The target was an antibiotic biosynthesis monooxygenase family protein from Lederbergia.

Target sequence: MNVYIAMGTYYFLKKLEEKHSNEKMVLMQNMEGCLLWHESTGQTIFQSPKKYELMEEIGEFENEGVVLCNFIPVRDENRPVFEYGITDKIKLLQNEPGLITSRILRPLSNDTYLHMTMWKDENHIHAWKNSTMYNHVHFHSKGTNIFSGPAYSTTYFVSEENDSDKDN

Starting minibinder sequence: MSALARSKLRRLLISKMNKGELKANDPEFKSIYDFVKNARDSSKEVVRDRLAEFAKKQKISPSPFLRIVDSD

Modelled complex:
Amino acid sequence: MNVYIAMGTYYFLKKLEEKHSNEKMVLMQNMEGCLLWHESTGQTIFQSPKKYELMEEIGEFENEGVVLCNFIPVRDENRPVFEYGITDKIKLLQNEPGLITSRILRPLSNDTYLHMTMWKDENHIHAWKNSTMYNHVHFHSKGTNIFSGPAYSTTYFVSEENDSDKDN
Amino acid sequence: MSALARSKLRRLLISKMNKGELKANDPEFKSIYDFVKNARDSSKEVVRDRLAEFAKKQKISPSPFLRIVDSD
Repeated sequence: MNVYIAMGTYYFLKKLEEKHSNEKMVLMQNMEGCLLWHESTGQTIFQSPKKYELMEEIGEFENEGVVLCNFIPVRDENRPVFEYGITDKIKLLQNEPGLITSRILRPLSNDTYLHMTMWKDENHIHAWKNSTMYNHVHFHSKGTNIFSGPAYSTTYFVSEENDSDKDN
Repeated sequence: MSALARSKLRRLLISKMNKGELKANDPEFKSIYDFVKNARDSSKEVVRDRLAEFAKKQKISPSPFLRIVDSD
């Protein structure tokens, strides 16, 4: 199972999603633009996707939610240590309040892992990011720096196809 | 206002911005976005009036915003 990610404008990505309506795709957006998330056992349909292998998953996508993407740059020689640590710790998320889904993605072309989580609202994200659980999932032994750079995060909202301004 | 309602309002604002109905660099957009984000202790009436005023200034329908407020 692979995950392909394309970034672009709303209407460009929306047309791709509609053209490939039988594919497992989720359109997401924030203040900076839009992201199309594609889960597939086949090849990408995007011209220049970010490519990942799905490592672990909890739960399923919903039509509403707030998505936190944590990007974690890991040195190539330290991938086995990182993967061993995070695979064990991700199981703790099963009981996290407000969690809808989790995906851990191995990069296929760069050094940056992606941990995606979907939540009922932003307050659950803030509570989790301030918890010791967040540190357990995203931080490993502090004696050896396994990371090739600082981790960073971005939030998105799942895009609704149903626009509420369709009033009479 | 509940966290869920505030999240839905912000998502609607972002959706309209990405569709070109609102401009991200407009001070009025930034102002309403921050107001909604911080409206935990605001009454439904205060939030409702602020969103209706915003929608009028932007010449868009207030109804999608007010439905979210009224359903909280």

All structures and binding effects described here were computed, not measured.

With Ile14Val + Arg67Lys, predicted binding came out stronger than for the starting design, and this candidate became the current lead. Val14, in the binder's first helix, kept the packing of isoleucine against target Gln29, Asn30, Met31 and Phe157. In the fourth helix, Lys67 gave up the arginine's salt bridge to target Asp167. These contacts did not explain the gain.

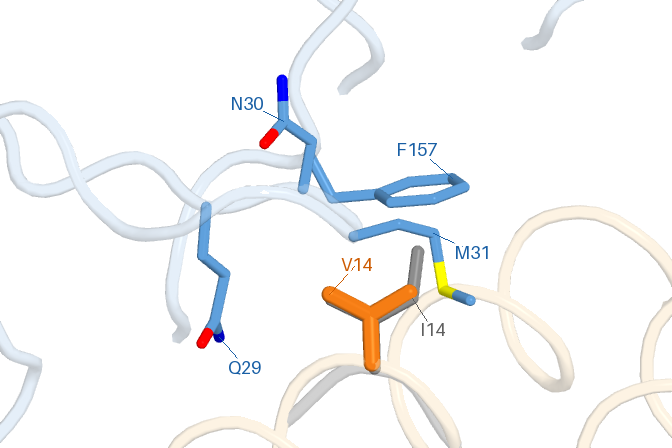
Ile14Val beside target Gln29, Asn30, Met31 and Phe157, with the old side chain gray, the new one orange and target residues blue. Throughout, dashed lines are the polar contacts of just the one model drawn; the text follows the consensus of the predictions, so the two can differ.

In predicted binding, the Arg6Ser + Ala24Lys variant was improved, and both replacements were carried forward. Ser6 lost only a glancing contact with target Asn123. Loop residue Ala24 had merely brushed target Met31, whereas lysine hydrogen-bonded to its backbone and formed a salt bridge with target Glu32. The long, positive side chain plausibly suited this acidic loop, although its effect was not isolated.

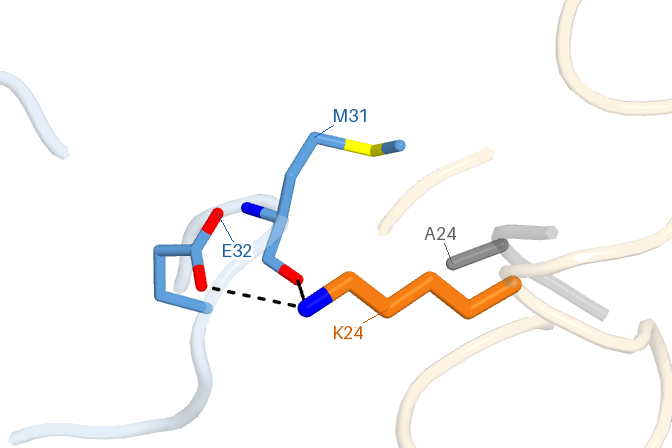
Ala24Lys with target Met31 and Glu32.

The computed outcome of Lys19Leu + Tyr33Gln was a loss of binding, and the lead was retained. Leu19 still lay against target Tyr10 and Tyr11, adding a backbone hydrogen bond to the latter, and Gln33 in the second helix still met target Met31. However, salt bridges from binder Lys8 to target Glu64 and from binder Arg11 to target Glu160 disappeared. Removing a positive charge near acidic residues, or an aromatic ring from the methionine, may have been costly.

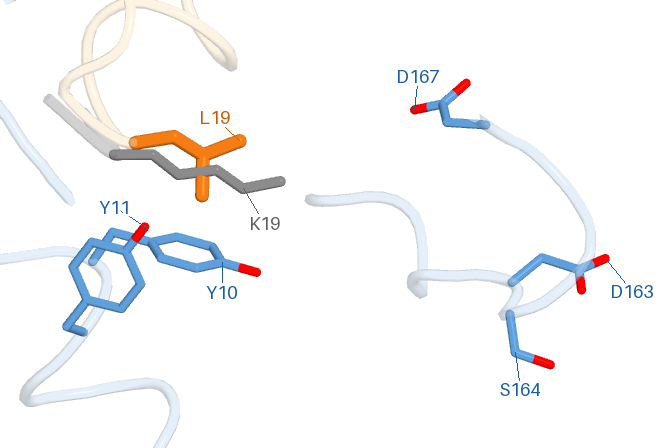
Lys19Leu with target Tyr10, Tyr11, Asp163, Ser164 and Asp167.

Were the binder to take on Glu21Tyr + Pro64Thr, the predicted result was no real change in binding, so neither was adopted. Neither loop position 21 nor fourth-helix position 64 held a stable target contact before or after. The Lys8 salt bridge and the Lys24 hydrogen bond lapsed without evident penalty.

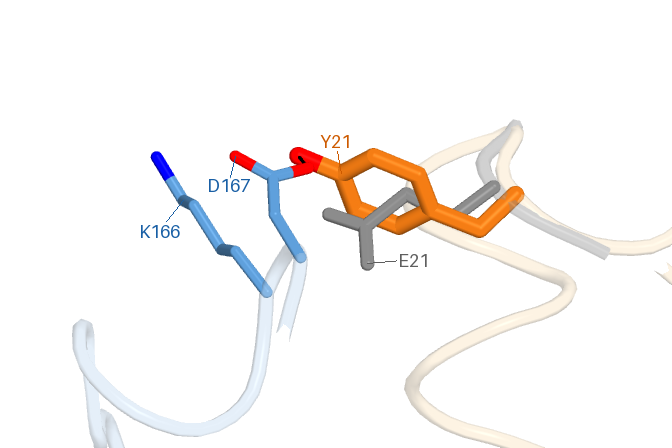
Glu21Tyr with target Lys166 and Asp167.

When Ser15Asp + Met17Ile + Lys19Glu was applied, predicted binding fell sharply, and the candidate was dropped. No reliable bound arrangement emerged. In the lead's first helix, Ser15 had grazed target Gln29 and Asp163, Met17 had rested on target Met31, and Lys19 on the two target tyrosines. Two new carboxylates near the target's acidic tail may have been repelled, but the isoleucine could also have contributed.

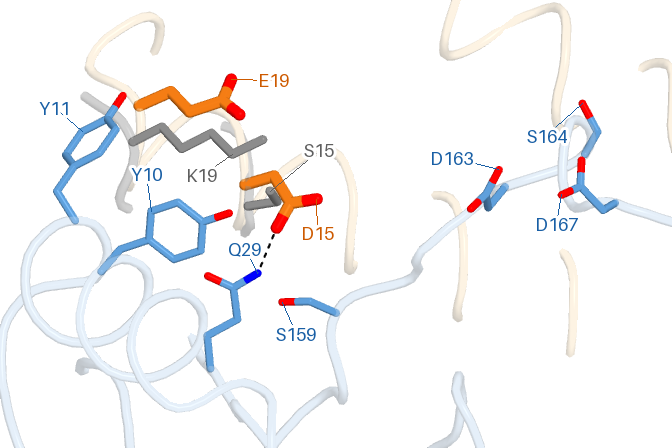
Lys19Glu and Ser15Asp with target residues including Tyr10, Tyr11, Gln29, Asp163 and Asp167.

With Val14Ile + Lys16Arg + Arg40His, modelled binding came out about equal to that of the current lead, which stayed in place. The restored isoleucine contacted target Asn30, Met31 and Phe157, though not Gln29. Position 16 remained unengaged, and His40 lost the arginine's faint contact with target Asn123. Position 14 thus appeared to accept either branched hydrophobic residue.

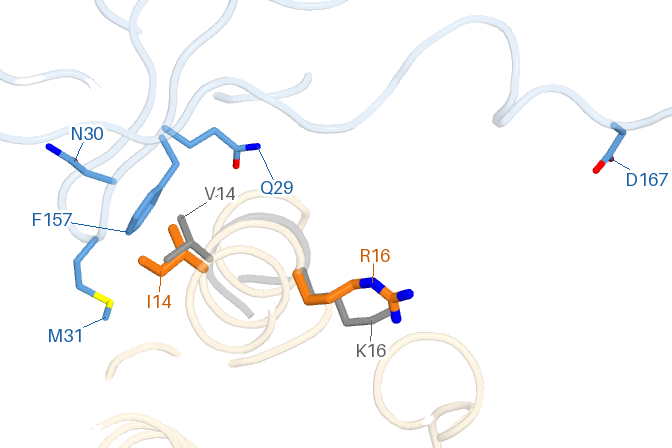
Val14Ile and Lys16Arg with target Gln29, Asn30, Met31, Phe157 and Asp167.

The Ser15Tyr + Met17Ala variant was impaired in predicted binding and was set aside. Tyr15 reached target Tyr10, Gln29 and Glu160, and binder Arg11 gained hydrogen bonds to the backbone of target Asn63, Val158 and Ser159. Ala17, however, no longer reached target Met31, and the Lys8 salt bridge was lost. Uncovering the target methionine may have outweighed the added contacts.

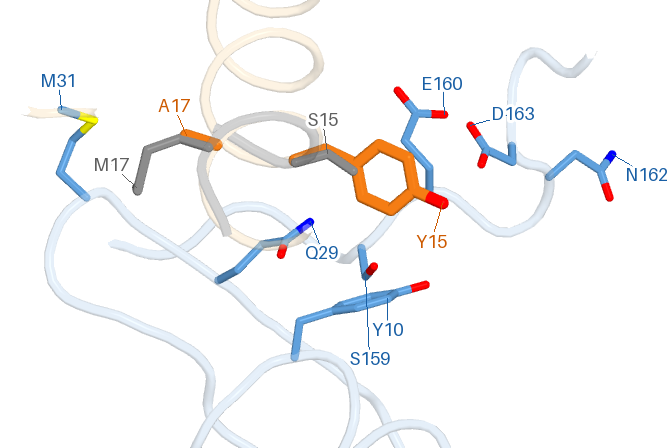
Ser15Tyr and Met17Ala with target residues including Tyr10, Gln29, Met31 and Glu160.

The predicted outcome of Glu21Ile + Phe29Leu was a gain in binding, making this candidate the current lead. Leu29, in the second helix, preserved the phenylalanine's hydrophobic contact with target Met31, and Ile21 lightly touched target Asn168, where glutamate had made no lasting contact. Binder Lys24 moved its hydrogen bond to the backbone of target Glu32, and the Lys8 salt bridge was lost. A better fit of leucine was one possible cause; charge removal alone seemed insufficient, since the Tyr21 candidate had shown no gain.

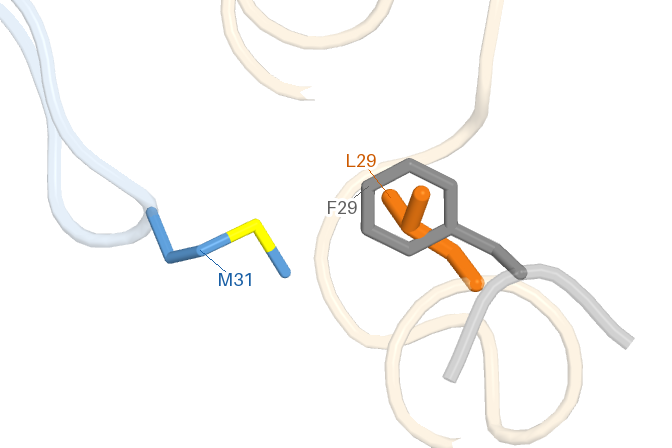
Phe29Leu with target Met31.

Were Ile60Met + Ser61Thr introduced, the expected result was essentially unchanged binding, and the lead was kept. Met60 skimmed target Asn168 as isoleucine had, while Thr61 settled against it more closely than serine. Contact between this binder loop and the end of the target chain seemed to count for little.

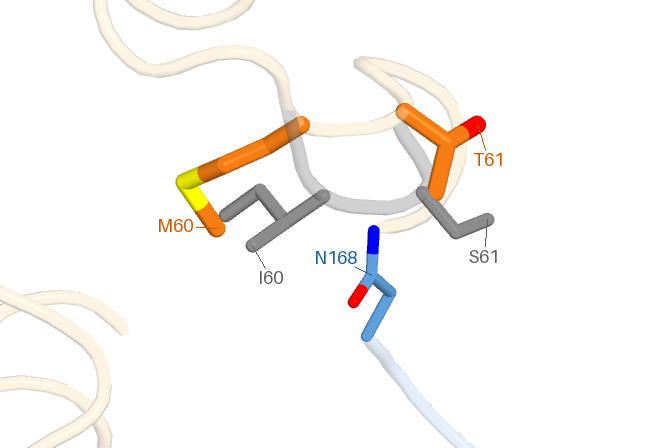
Ser61Thr and Ile60Met with target Asn168.

When Leu4Met + Lys24Leu was applied, computed binding went down, and neither replacement was kept. Position 4, which had grazed target Lys120 and Asp121, now grazed only Asp121. Leu24, lacking a side-chain donor, lost both the hydrogen bond and the packing that lysine had made with target Glu32. This was the likelier cause, and closer contact of binder Ile21 with target Asn168 did not compensate.

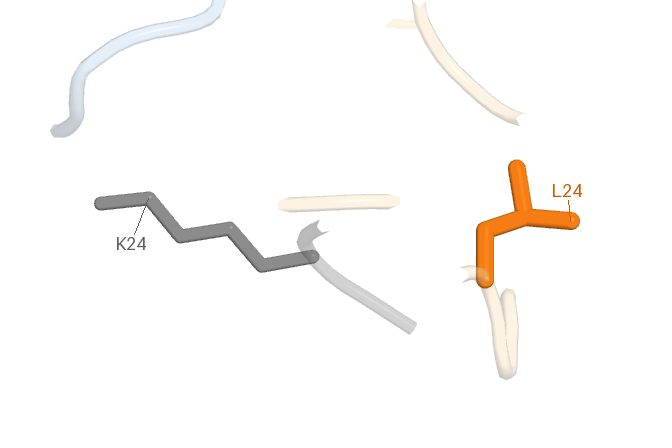
Lys24Leu, with the earlier binder superposed on the new pose and no target residue near enough to be drawn.

With Arg10His + Leu29Met, predicted binding came out weaker than for the current lead, and the candidate was discarded. Arg10, in the first helix, had formed a salt bridge with target Glu122 and lain against Phe157; the shorter histidine did neither and only brushed target Met31. Met29 lost the leucine's hold on that methionine. Neighbouring contacts of binder Arg11, Val14 and Asn18 also lapsed, suggesting a loosened helix despite a regained Lys24 salt bridge.

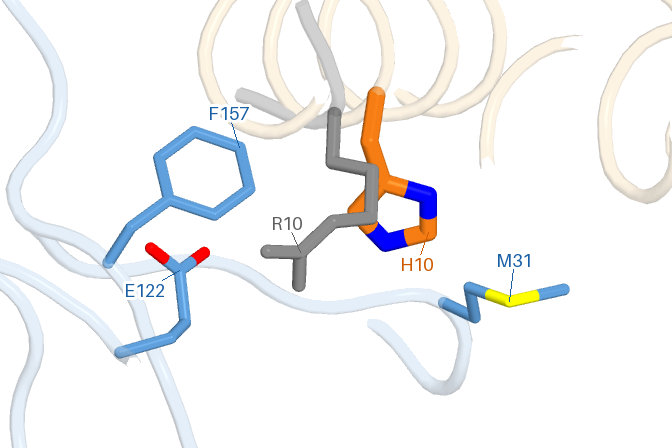
Arg10His with target Met31, Glu122 and Phe157.

In modelled binding, the Asn18Pro + Ile60Phe variant was severely impaired and was not carried forward. It yielded no dependable complex. Asn18 had hydrogen-bonded to target Gln29 and the Asn30 backbone while fitting against Gly33 and Cys34. Proline could donate no such bonds and would tend to distort the first helix, making it a likelier cause than the replacement at peripheral position 60.

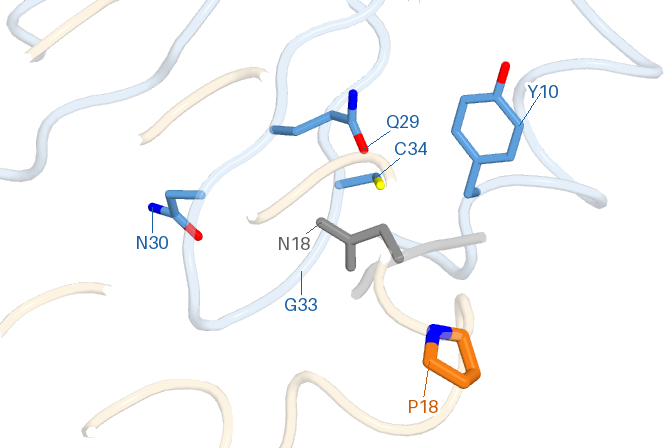
Asn18Pro, superposed on the lead's pose, with target Tyr10, Gln29, Asn30, Gly33 and Cys34.

The outcome of Arg10Met + Arg11Asn + Asn18His was a predicted gain in binding, and it became the current lead. Met10 traded the salt bridge to target Glu122 for packing, while still covering Phe157. Asn11 gave up salt bridges to target Glu64 and Glu160, stayed against Phe157, and hydrogen-bonded to Gln29 and the Val158 backbone. His18 lost the bond to target Gln29 but kept the Asn30 backbone bond and the fit against Gly33 and Cys34, adding a Gly33 backbone bond and packing on Tyr10. Binder Val14 left target Phe157. Close packing and short hydrogen-bonding side chains may have served better than flexible salt bridges, though no single replacement could be credited.

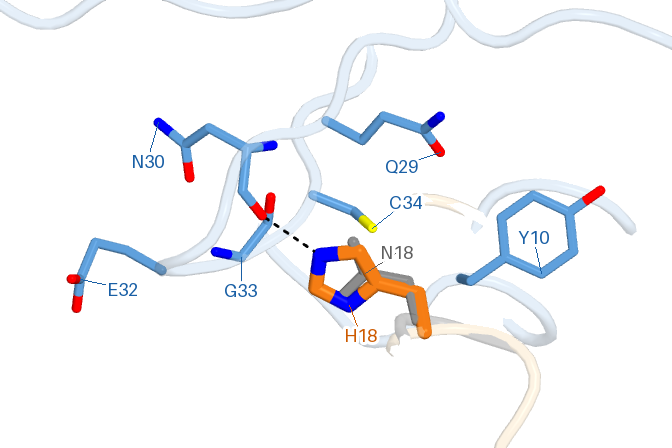
Asn18His with target Tyr10, Gln29, Asn30, Glu32, Gly33 and Cys34.

Were the binder to take on Ala3Gly + Met17Lys + Lys24Tyr, the predicted result was a loss of binding, so the lead stood. Without its methyl group, position 3 kept only faint contact with target Asp121 and Asn123. Lys17 stayed against target Met31 and bonded to its backbone, but Tyr24 lost the bond to target Glu32. Although binder Leu4 and Ser7 engaged target Asp121, the bonds from Asn11 to target Gln29 and from His18 to target Gly33 disappeared. Glycine's low helix propensity may have added to these losses.

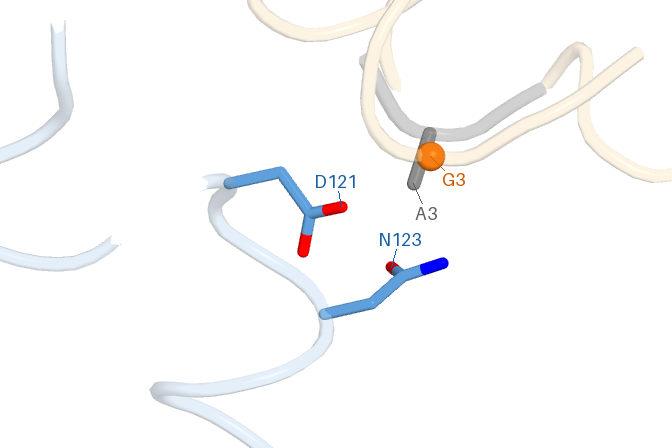
Ala3Gly with target Asp121 and Asn123.

When Lys8Met + Lys16Glu was applied, predicted binding went down, and the candidate was dropped. These first-helix lysines had lightly touched acidic target residues, Lys8 at Glu64 and Glu160, and Lys16 at Asp165 and Asp167. Neither replacement kept contact, and binder His18 lost its bond to target Gly33. Longer-range electrostatic attraction may therefore have mattered even without stable salt bridges.

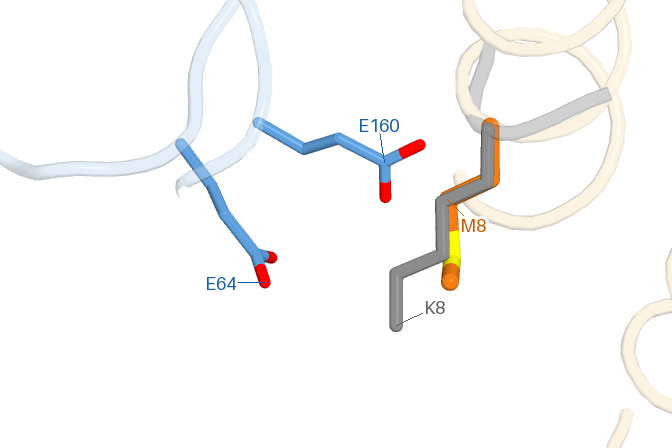
Lys8Met with target Glu64 and Glu160.

With Ile60Val + Ser61Thr, computed binding came out about equal to that of the current lead, which was retained. Val60 sat more firmly against target Asn168 than isoleucine had, while Thr61, like serine, only grazed it. The Lys24 hydrogen bond lapsed without apparent cost, suggesting that this bond alone did not account for the value of lysine there.

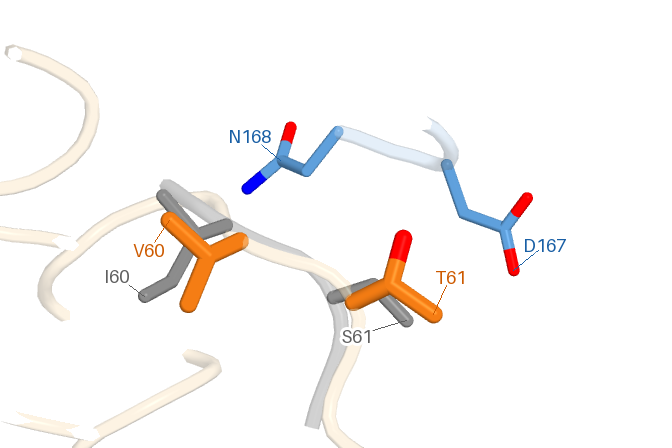
Ser61Thr and Ile60Val with target Asp167 and Asn168.

The best design carried Arg6Ser + Arg10Met + Arg11Asn + Ile14Val + Asn18His + Glu21Ile + Ala24Lys + Phe29Leu + Arg67Lys. Its predicted binding far exceeded that of the starting design, and its interface was modelled with confidence.

Final sequence: MSALASSKLMNLLVSKMHKGILKKNDPELKSIYDFVKNARDSSKEVVRDRLAEFAKKQKISPSPFLKIVDSD

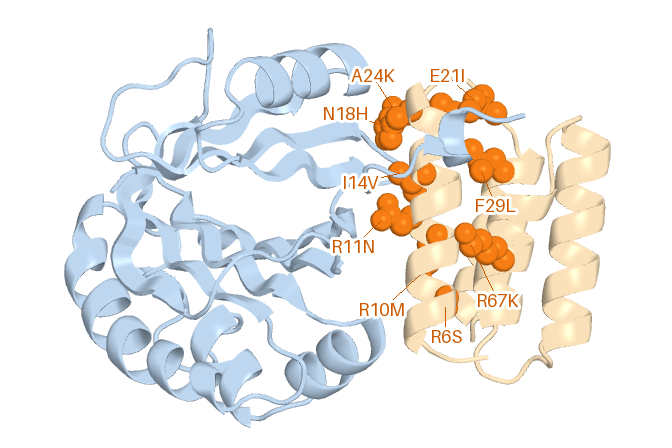
The final complex, with the target pale blue, the binder pale orange and side chains differing from the start as orange spheres.

The predictions favored an interface carried by the binder's first helix, along target Gln29 to Cys34 and Phe157. They favored a long side chain at binder position 10 to span target Glu122 and Phe157, with asparagine at 11 and histidine at 18 bonding to the target's polar groups and backbone. Target Met31 was best enclosed by hydrophobic binder residues: valine or isoleucine at 14, Met17, Leu29 and Tyr33. At the edges, binder Ala3 and Arg40 met target Asn123, Lys19 lay on target Tyr10 and Tyr11, and Lys24 faced target Glu32, while loop positions 60 and 61 tolerated conservative changes.

Although replacements were always tested in combination, the predictions argued against proline or glycine in the first helix, acidic residues at binder positions 15, 16 or 19, removal of the lysines at 8, 19 or 24, and loss of cover over target Met31 or Phe157.